# Mutations in a minibinder designed against YdaF

The starting design was a 64-residue minibinder that laid its first helix across the bacterial ribosomal N-acetyltransferase YdaF, with its N-terminal loop and second helix also touching the target.

Target sequence: MNWRHDDWGGDLPVVAAERVVLRPLSEGDTDSLFELFSDREVMRFWSSLPMSSRDDAVALLQEIRDHFAARRLFQWGIADRVSNQVVGTCTLLNLDYANLRAEIGFALNRRYWGTGLAREGVSALVAFAFDTLGLERIEADTDPRNERCRRLLTRLGFREEGLLRERWRVGGEVQDSLILGLLKSEWTTD

Starting sequence: SFFFFASYSERRVMAQYFLKILVKKYKAQLAAGEITKEEYRRLIREFIDANEGLLPGAEKYLDV

Predicted starting complex, target first:
């Protein structure tokens, strides 16, 4: 069976972890998405114009669904297992099935920073990508000034592989990319 | 205080989502007579400029 083309139907598969679950986003998550993406501190390295209304969150959810339907990008809600409240998102993108690699991204509501929930959600996604999807390599591309992201990824076993100087020009600012990578063989050695 | 995060690839995708959302929203307001063509262009230009290198080809959305 071609695992990369397994029919997930209309929704992403659910990935359980200890305190969180990765699950499809739905209309019930609109307020949580608005809280997440309207926060200027969360959006500092994403966009200079945070989401301004709940209707924007409804439209975002539709874009997420469209990308899943097209199999171009897979974005889960990170939900608290007890309350079912979405506390963040995590994403697989730039999937390259020929080379068995993808890129990971994630965001956590500022209210939950320092709680370990982002690490847990990202760890669950990494395990899913290696063990279920059969990928061999996961990449991350972050601003080197994002020290919390760098520390989280390093603790998960990602290695810093290169600094791409002046890679982006965003809002009149020149920004670097820090590329990190994790191999499946490195993930299963503890 | 630390900023929690996105890859640059995810930033590009999210910037495109937000641009599509704003274009649809402001075109509806333009059609309803709630804003002028000049106001539409200013609002879209502001977003494009804030996300400059993340939105290749976005200049096409200024043509109304």
């Amino acid at each position: 069976m071609n695992w990369r083309h397994d029919d997930w139907g209309g929704d992403l598969p659910v990935v359980a972890a200890e305190r969180v679950v990765l699950r499809p986003l739905s209309e019930g998550d609109t307020d949580s998405l608005f809280e997440l993406f309207s926060d200027r501190e969360v959006m500092r390295f994403w966009s200079s114009l945070p989401m301004s209304s709940r209707d924007d969150a409804v439209a975002l959810l539709q874009e997420i669904r469209d990308h899943f339907a097209a199999r171009r990008l897979f974005q889960w809600g990170i939900a608290d297992r007890v309350s079912n409240q979405v506390v963040g998102t995590c994403t697989l993108l730039n999937l390259d099935y020929a080379n068995l690699r993808a890129e990971i991204g994630f965001a956590l509501n500022r209210r939950y920073w320092g709680t370990g929930l982002a690490r847990e959600g990202v760890s669950a996604l990494v395990a899913f990508a290696f063990d279920t999807l059969g990928l061999e390599r996961i990449e991350a591309d972050t601003d080197p000034r994002n020290e919390r992201c760098r520390r989280l990824l390093t603790r998960l076993g990602f290695r810093e592989e290169g600094l791409l100087r002046e890679r982006w020009r965003v809002g009149g600012e020149v920004q670097d990319s820090l590329i990190l990578g994790l191999l499946k063989s490195e993930w299963t050695t503890d | 205080s630390f900023f929690f995060f996105a890859s640059y690839s995810e930033r590009r995708v999210m910037a495109q989502y937000f641009l599509k959302i704003l274009v649809k929203k402001y075109k509806a307001q333009l059609a309803a007579g709630e804003i002028t063509k000049e106001e539409y262009r200013r609002l879209i230009r502001e977003f494009i400029d804030a996300n400059e290198g993340l939105l290749p080809g976005a200049e096409k959305y200024l043509d109304v």

On the binder's first helix, Tyr8, Ser9 and Glu10 hydrogen-bonded to the target's strands, Met14, Tyr17 and Ile21 gathered around target Leu60, and Lys20 and Lys25 formed salt bridges with target Glu63 and Asp56. The second helix rested against target residues Trp168 to Gly171. All structures and outcomes described here were computed, and none was measured experimentally. Each mutant was compared with the parent sequence, the best design at that point.

## F3Y and R11Q

Combining F3Y in the loop with R11Q in the first helix left the prediction essentially unchanged, and the parent sequence was retained. Where Phe3 had only grazed the target, Tyr3 hydrogen-bonded to its Arg44. Gln11, however, lost the arginine's hydrogen bonds to target Gln175 and the Phe45 backbone. The effects may have cancelled, or both may have been small.

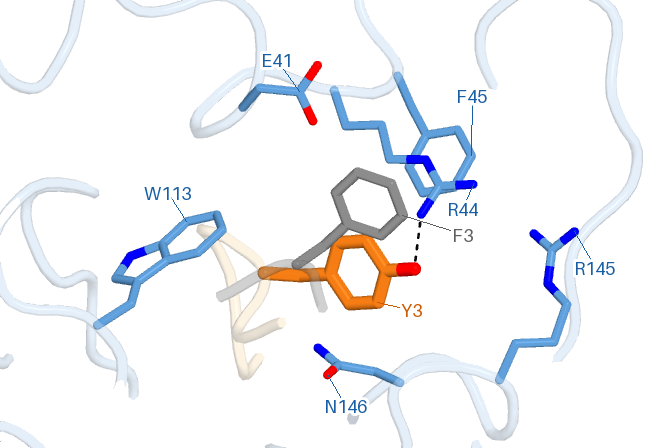
F3Y is shown near target Arg44 and Trp113, with the old side chain gray, the new one orange and target residues blue. In every panel, a dashed line is a polar contact in that particular model; the text goes by what most predictions agree on, which may be fewer bonds.

## S9R

The S9R mutant, altered early in the first helix, came out behind in the prediction. Ser9 had hydrogen-bonded to target Asn94 and Glu103. The mutant could not be placed reliably, so crowding of this polar site by the much longer arginine was only a possible explanation.

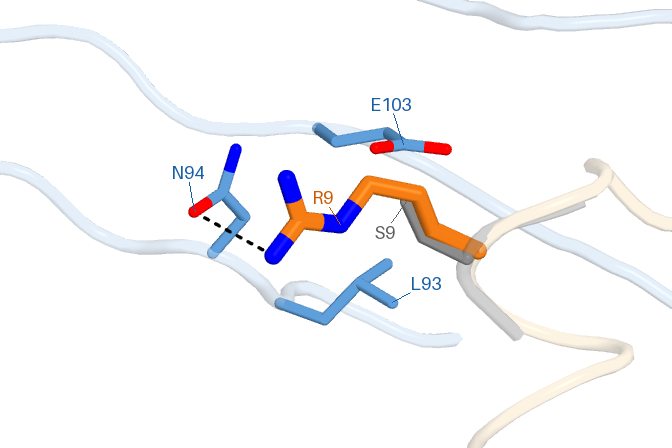
S9R is shown beside target Leu93, Asn94 and Glu103.

## E10R and K25F

With E10R and K25F in the first helix, the modelled interaction got weaker. Glu10 had hydrogen-bonded to target Thr91 and the Phe106 backbone, while Lys25 had paired with target Asp56. Reversing one charge and removing the other plausibly disrupted these contacts, but the mutant's placement was too uncertain to tell.

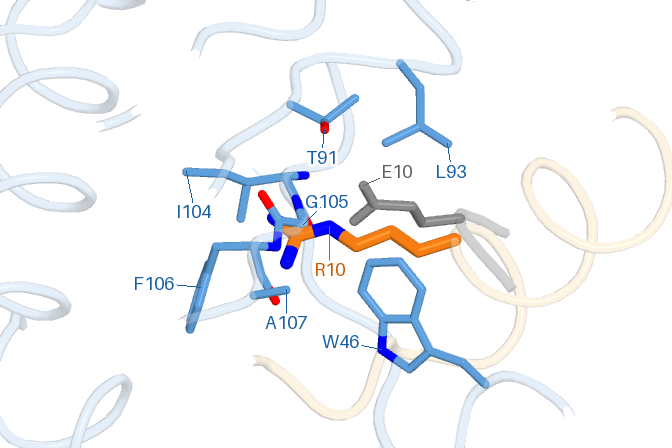
E10R is shown near target Thr91 and Phe106, with the mutant superimposed on the parent's pose.

## R11Q and Y17M

Pairing R11Q with Y17M, both in the first helix, gave a better predicted binder, which became the parent sequence. Met17 kept the tyrosine's contacts with target Leu60, Glu63 and His67 and added Ile64, whereas Gln11 only brushed target Phe45. A flexible methionine may have fitted this target helix better than a rigid ring, although neither mutation was tested alone.

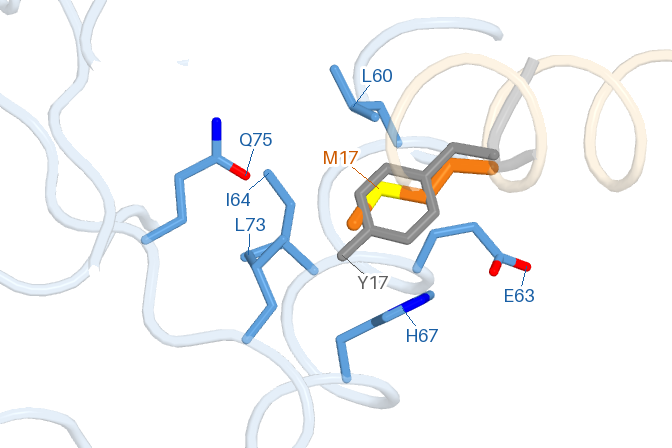
Y17M is shown against target Leu60, Glu63, Ile64 and His67.

## Y8K

Y8K, at the start of the first helix, came out ahead in the prediction and was carried forward. Lys8 preserved the backbone hydrogen bond to target Asp141, the hydrogen bond to Gln175 and the packing against Thr142 and Trp168, but gave up Asp143. Its positive charge may have suited this acidic patch. Elsewhere, binder Gln11 gained a hydrogen bond to the backbone of target Phe45.

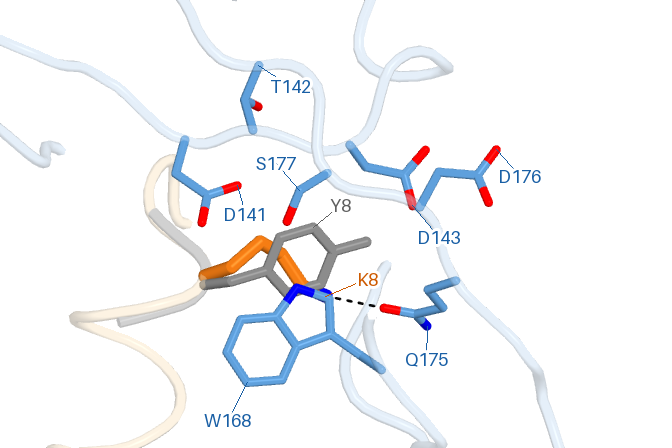
Y8K is shown among target Asp141, Asp143, Trp168 and Gln175.

## F3Y and F5D

The loop mutations F3Y and F5D produced a poorer predicted binder. Position 3 shifted from target Arg148 to Arg44 and Trp113. Phe5 had lain against target Phe37 and Met43 with a backbone hydrogen bond to Val42, whereas Asp5 sat by Phe45 and Asn146. Placing a charge at a hydrophobic contact was the likelier cause, since F3Y had appeared earlier in a neutral pair.

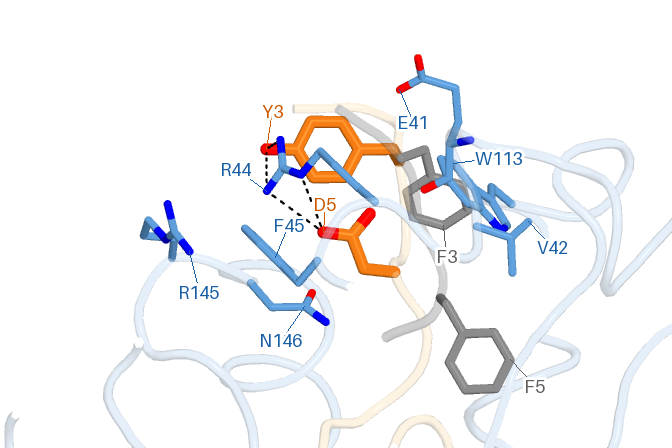
F3Y and F5D are shown near target Arg44, Phe45, Trp113 and Asn146, with the parent superimposed on the mutant's pose.

## F3L

The modelled interaction got stronger with F3L, and this loop mutation entered the parent sequence. Phe3 had leaned on target Arg148. Leu3 also reached Phe106, Leu108, Trp113 and Cys149, and its backbone hydrogen-bonded to Trp113. The smaller side chain apparently fitted a hydrophobic pocket that neither aromatic residue had filled. Neighbouring binder Phe4 also gained contacts, with target Arg44 and Asn146.

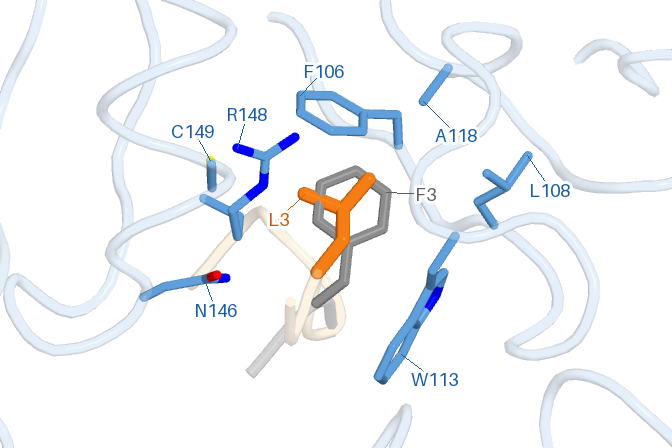
F3L is shown among target Phe106, Leu108, Trp113, Arg148 and Cys149.

## M14Y and F18I

Together, M14Y and F18I in the first helix fell behind in the prediction. Tyr14 added target Met43 and Leu60 to the methionine's contacts, but Ile18 retained little of the phenylalanine's packing against Pro50, Met51 and Leu60. Binder Leu3 also lost much of its pocket, and these losses may have outweighed the gains.

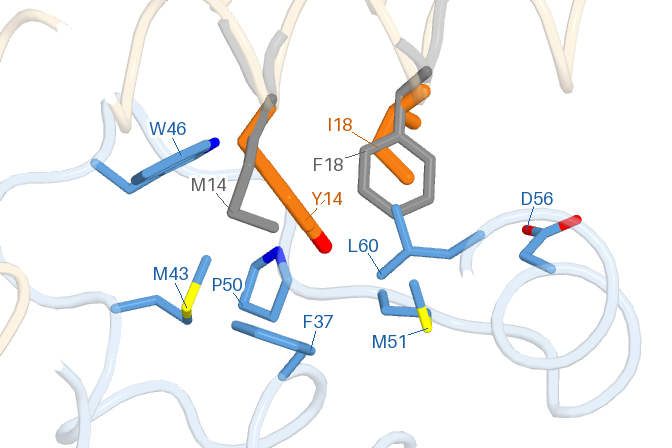
M14Y and F18I are shown with target Phe37, Trp46, Pro50, Met51 and Leu60.

## A15L

A15L, midway along the first helix, weakened the modelled interaction. Leu15 pressed against target Trp46, which alanine had scarcely reached, but binder Phe5 and Gln11 lost their hydrogen bonds to target Asn146 and Phe45, respectively. The added bulk may have displaced nearby parts of the interface.

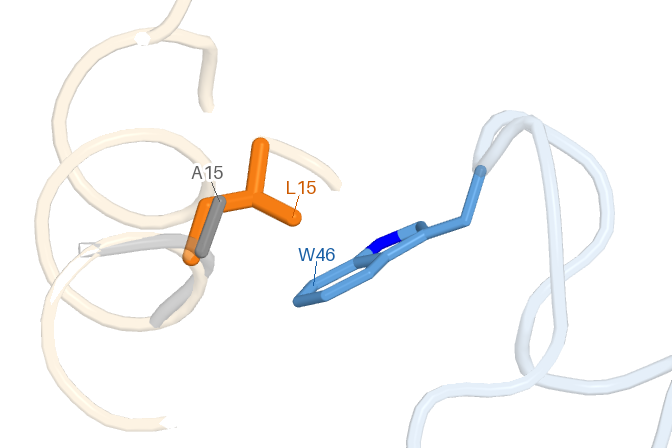
A15L is shown beside target Trp46.

## F5S and K8Y

The mutant carrying F5S in the loop and the reversion K8Y was a far poorer predicted binder. Ser5 hydrogen-bonded to target Asn146 but lost the ring's contacts with Phe37, Val42, Met43 and Ala107, and binder Leu3 slipped from its pocket. Tyr8 recovered its original contacts, including target Asp143, yet tyrosine had already fared worse than lysine here, so both mutations probably contributed.

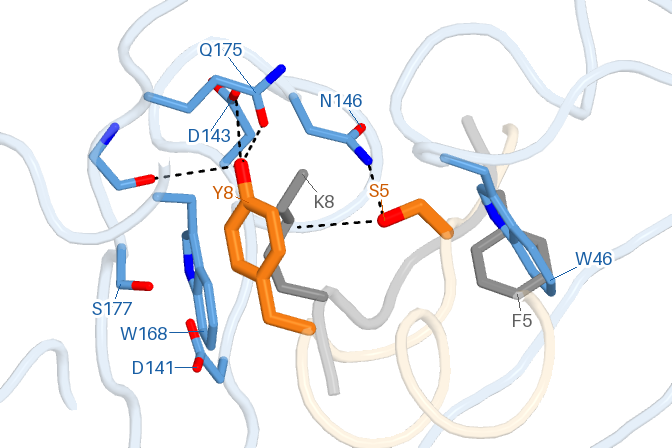
K8Y and F5S are shown with target Asp141, Asp143, Asn146 and Gln175.

## E10M and F18Y

E10M and F18Y, both in the first helix, came out far behind in the prediction. Met10 touched target Thr91 and Leu93 but lacked the glutamate's hydrogen bonds to Gln75 and Thr91. Tyr18 exchanged packing against target Pro50 and Leu60 for hydrogen bonds to Asp56 and the Ser52 backbone. Either change in polarity could have been costly, and binder Leu3 again lost pocket contacts.

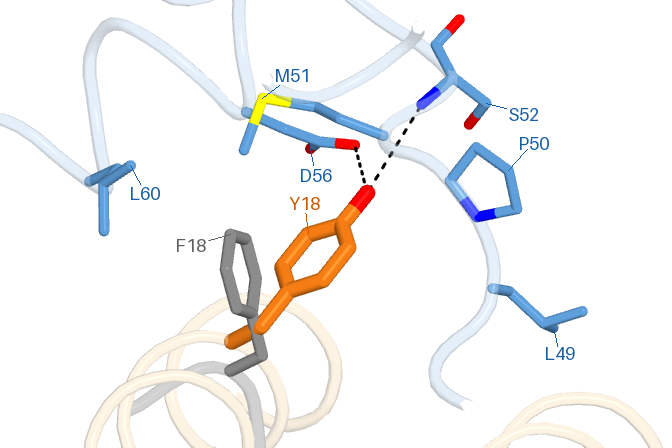
F18Y is shown near target Pro50, Ser52, Asp56 and Leu60.

## F5Q and L54Y

The modelled interaction got weaker when F5Q in the loop accompanied L54Y in the second helix. Tyr54 met target Trp168 and Val170, as leucine had. Gln5 touched target Trp46 but left the hydrophobic patch around Phe37, and binder Leu3 lost target Phe106 and Leu108. This suggested that the loop was responsible, without clearing L54Y.

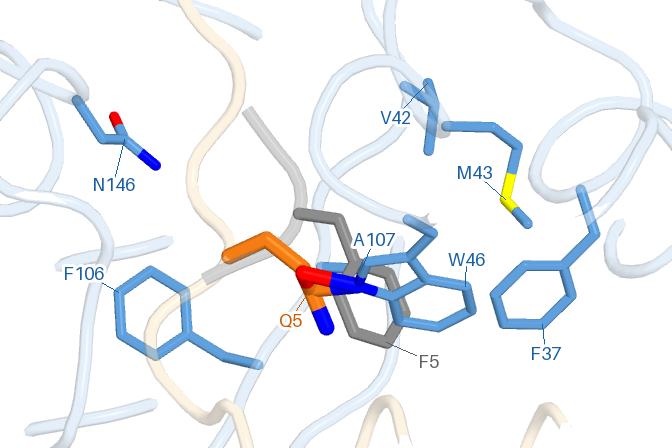
F5Q is shown among target Phe37, Val42, Trp46 and Asn146.

## L3I and M17Q

Combining L3I in the loop with M17Q in the first helix made a much poorer predicted binder. Ile3 merely skimmed the pocket that leucine had occupied, perhaps because it branches closer to the backbone, and binder Phe4 lost packing as well. Gln17 kept target Glu63 and His67, adding Leu60 and a hydrogen bond to His67. The contacts therefore pointed to position 3, though neither mutation was isolated.

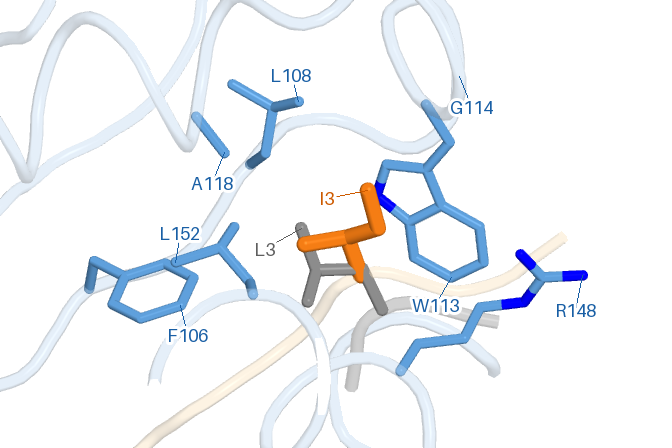
L3I is shown near target Phe106, Leu108, Trp113 and Arg148.

## N51Q

N51Q, in the second helix, came out behind in the prediction. The longer Gln51 rested against target Trp46, which asparagine had hardly met. Meanwhile, binder Leu3 moved from target Phe106 and Leu108 toward Arg44 and Phe45. That shift may have been the cost, but the local contacts did not explain it.

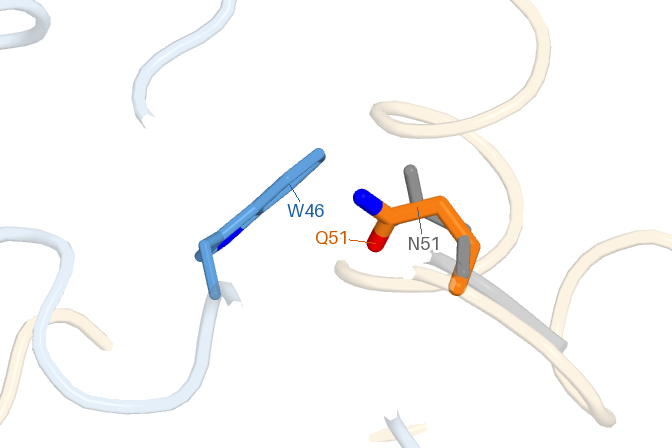
N51Q is shown next to target Trp46.

## R12K and A15T

With R12K and A15T in the first helix, the modelled interaction got stronger, and both were kept. Lys12 lay against target Trp168, as arginine had, while Thr15 turned alanine's faint contact with target Trp46 into a hydrogen bond. A small polar side chain may have suited a space where leucine had not, although R12K could also have contributed.

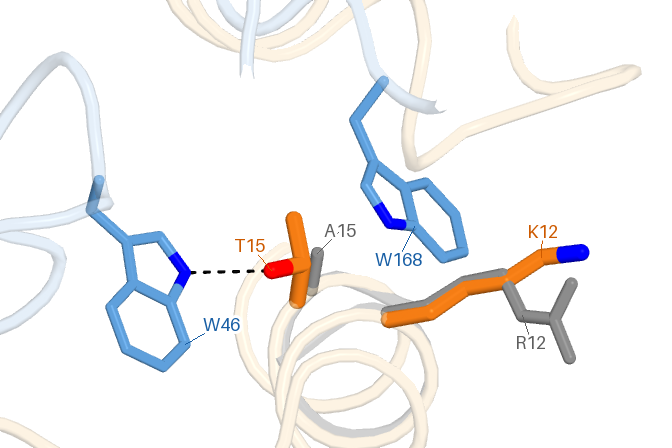
R12K and A15T are shown with target Trp168 and Trp46.

## The final design and the target's preferences

The best design carried F3L, Y8K, R11Q, R12K, A15T and Y17M. It was a far better predicted binder than the starting design, and its interface was modelled with confidence.

Final sequence: SFLFFASKSEQKVMTQMFLKILVKKYKAQLAAGEITKEEYRRLIREFIDANEGLLPGAEKYLDV

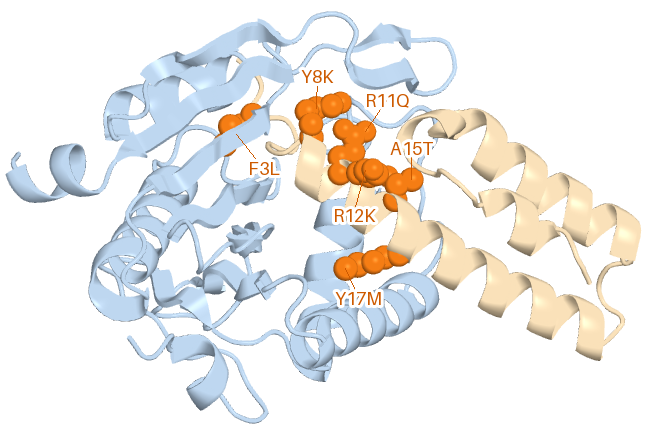
The final complex is shown with the target pale blue, the binder pale orange and the side chains that differ from the start as orange spheres.

In the binder's loop, the predictions favored hydrophobic anchors: leucine at position 3, in the pocket lined by target Phe106, Leu108 and Trp113, and phenylalanine at position 5, against target Phe37. Along the first helix they favored lysine at position 8 beside target Asp141, with Ser9 and Glu10 retained to hydrogen-bond to the target's strands. Paired mutations gave less direct support for nonpolar Met14, Met17 and Phe18 around target Leu60, and for a small hydrogen-bonding residue at position 15. The salt bridges from binder Lys20 and Lys25, and the second helix's backbone bonds to target Arg169 and Gly171, remained in the final design but were not tested separately.

The predictions disfavored arginine at position 9, leucine at 15 and glutamine at 51, along with every mutant that had a polar residue at position 5 or replaced Glu10 or Phe18. Above all, they argued against gaining a local contact at the expense of the binder's Leu3 leaving its pocket.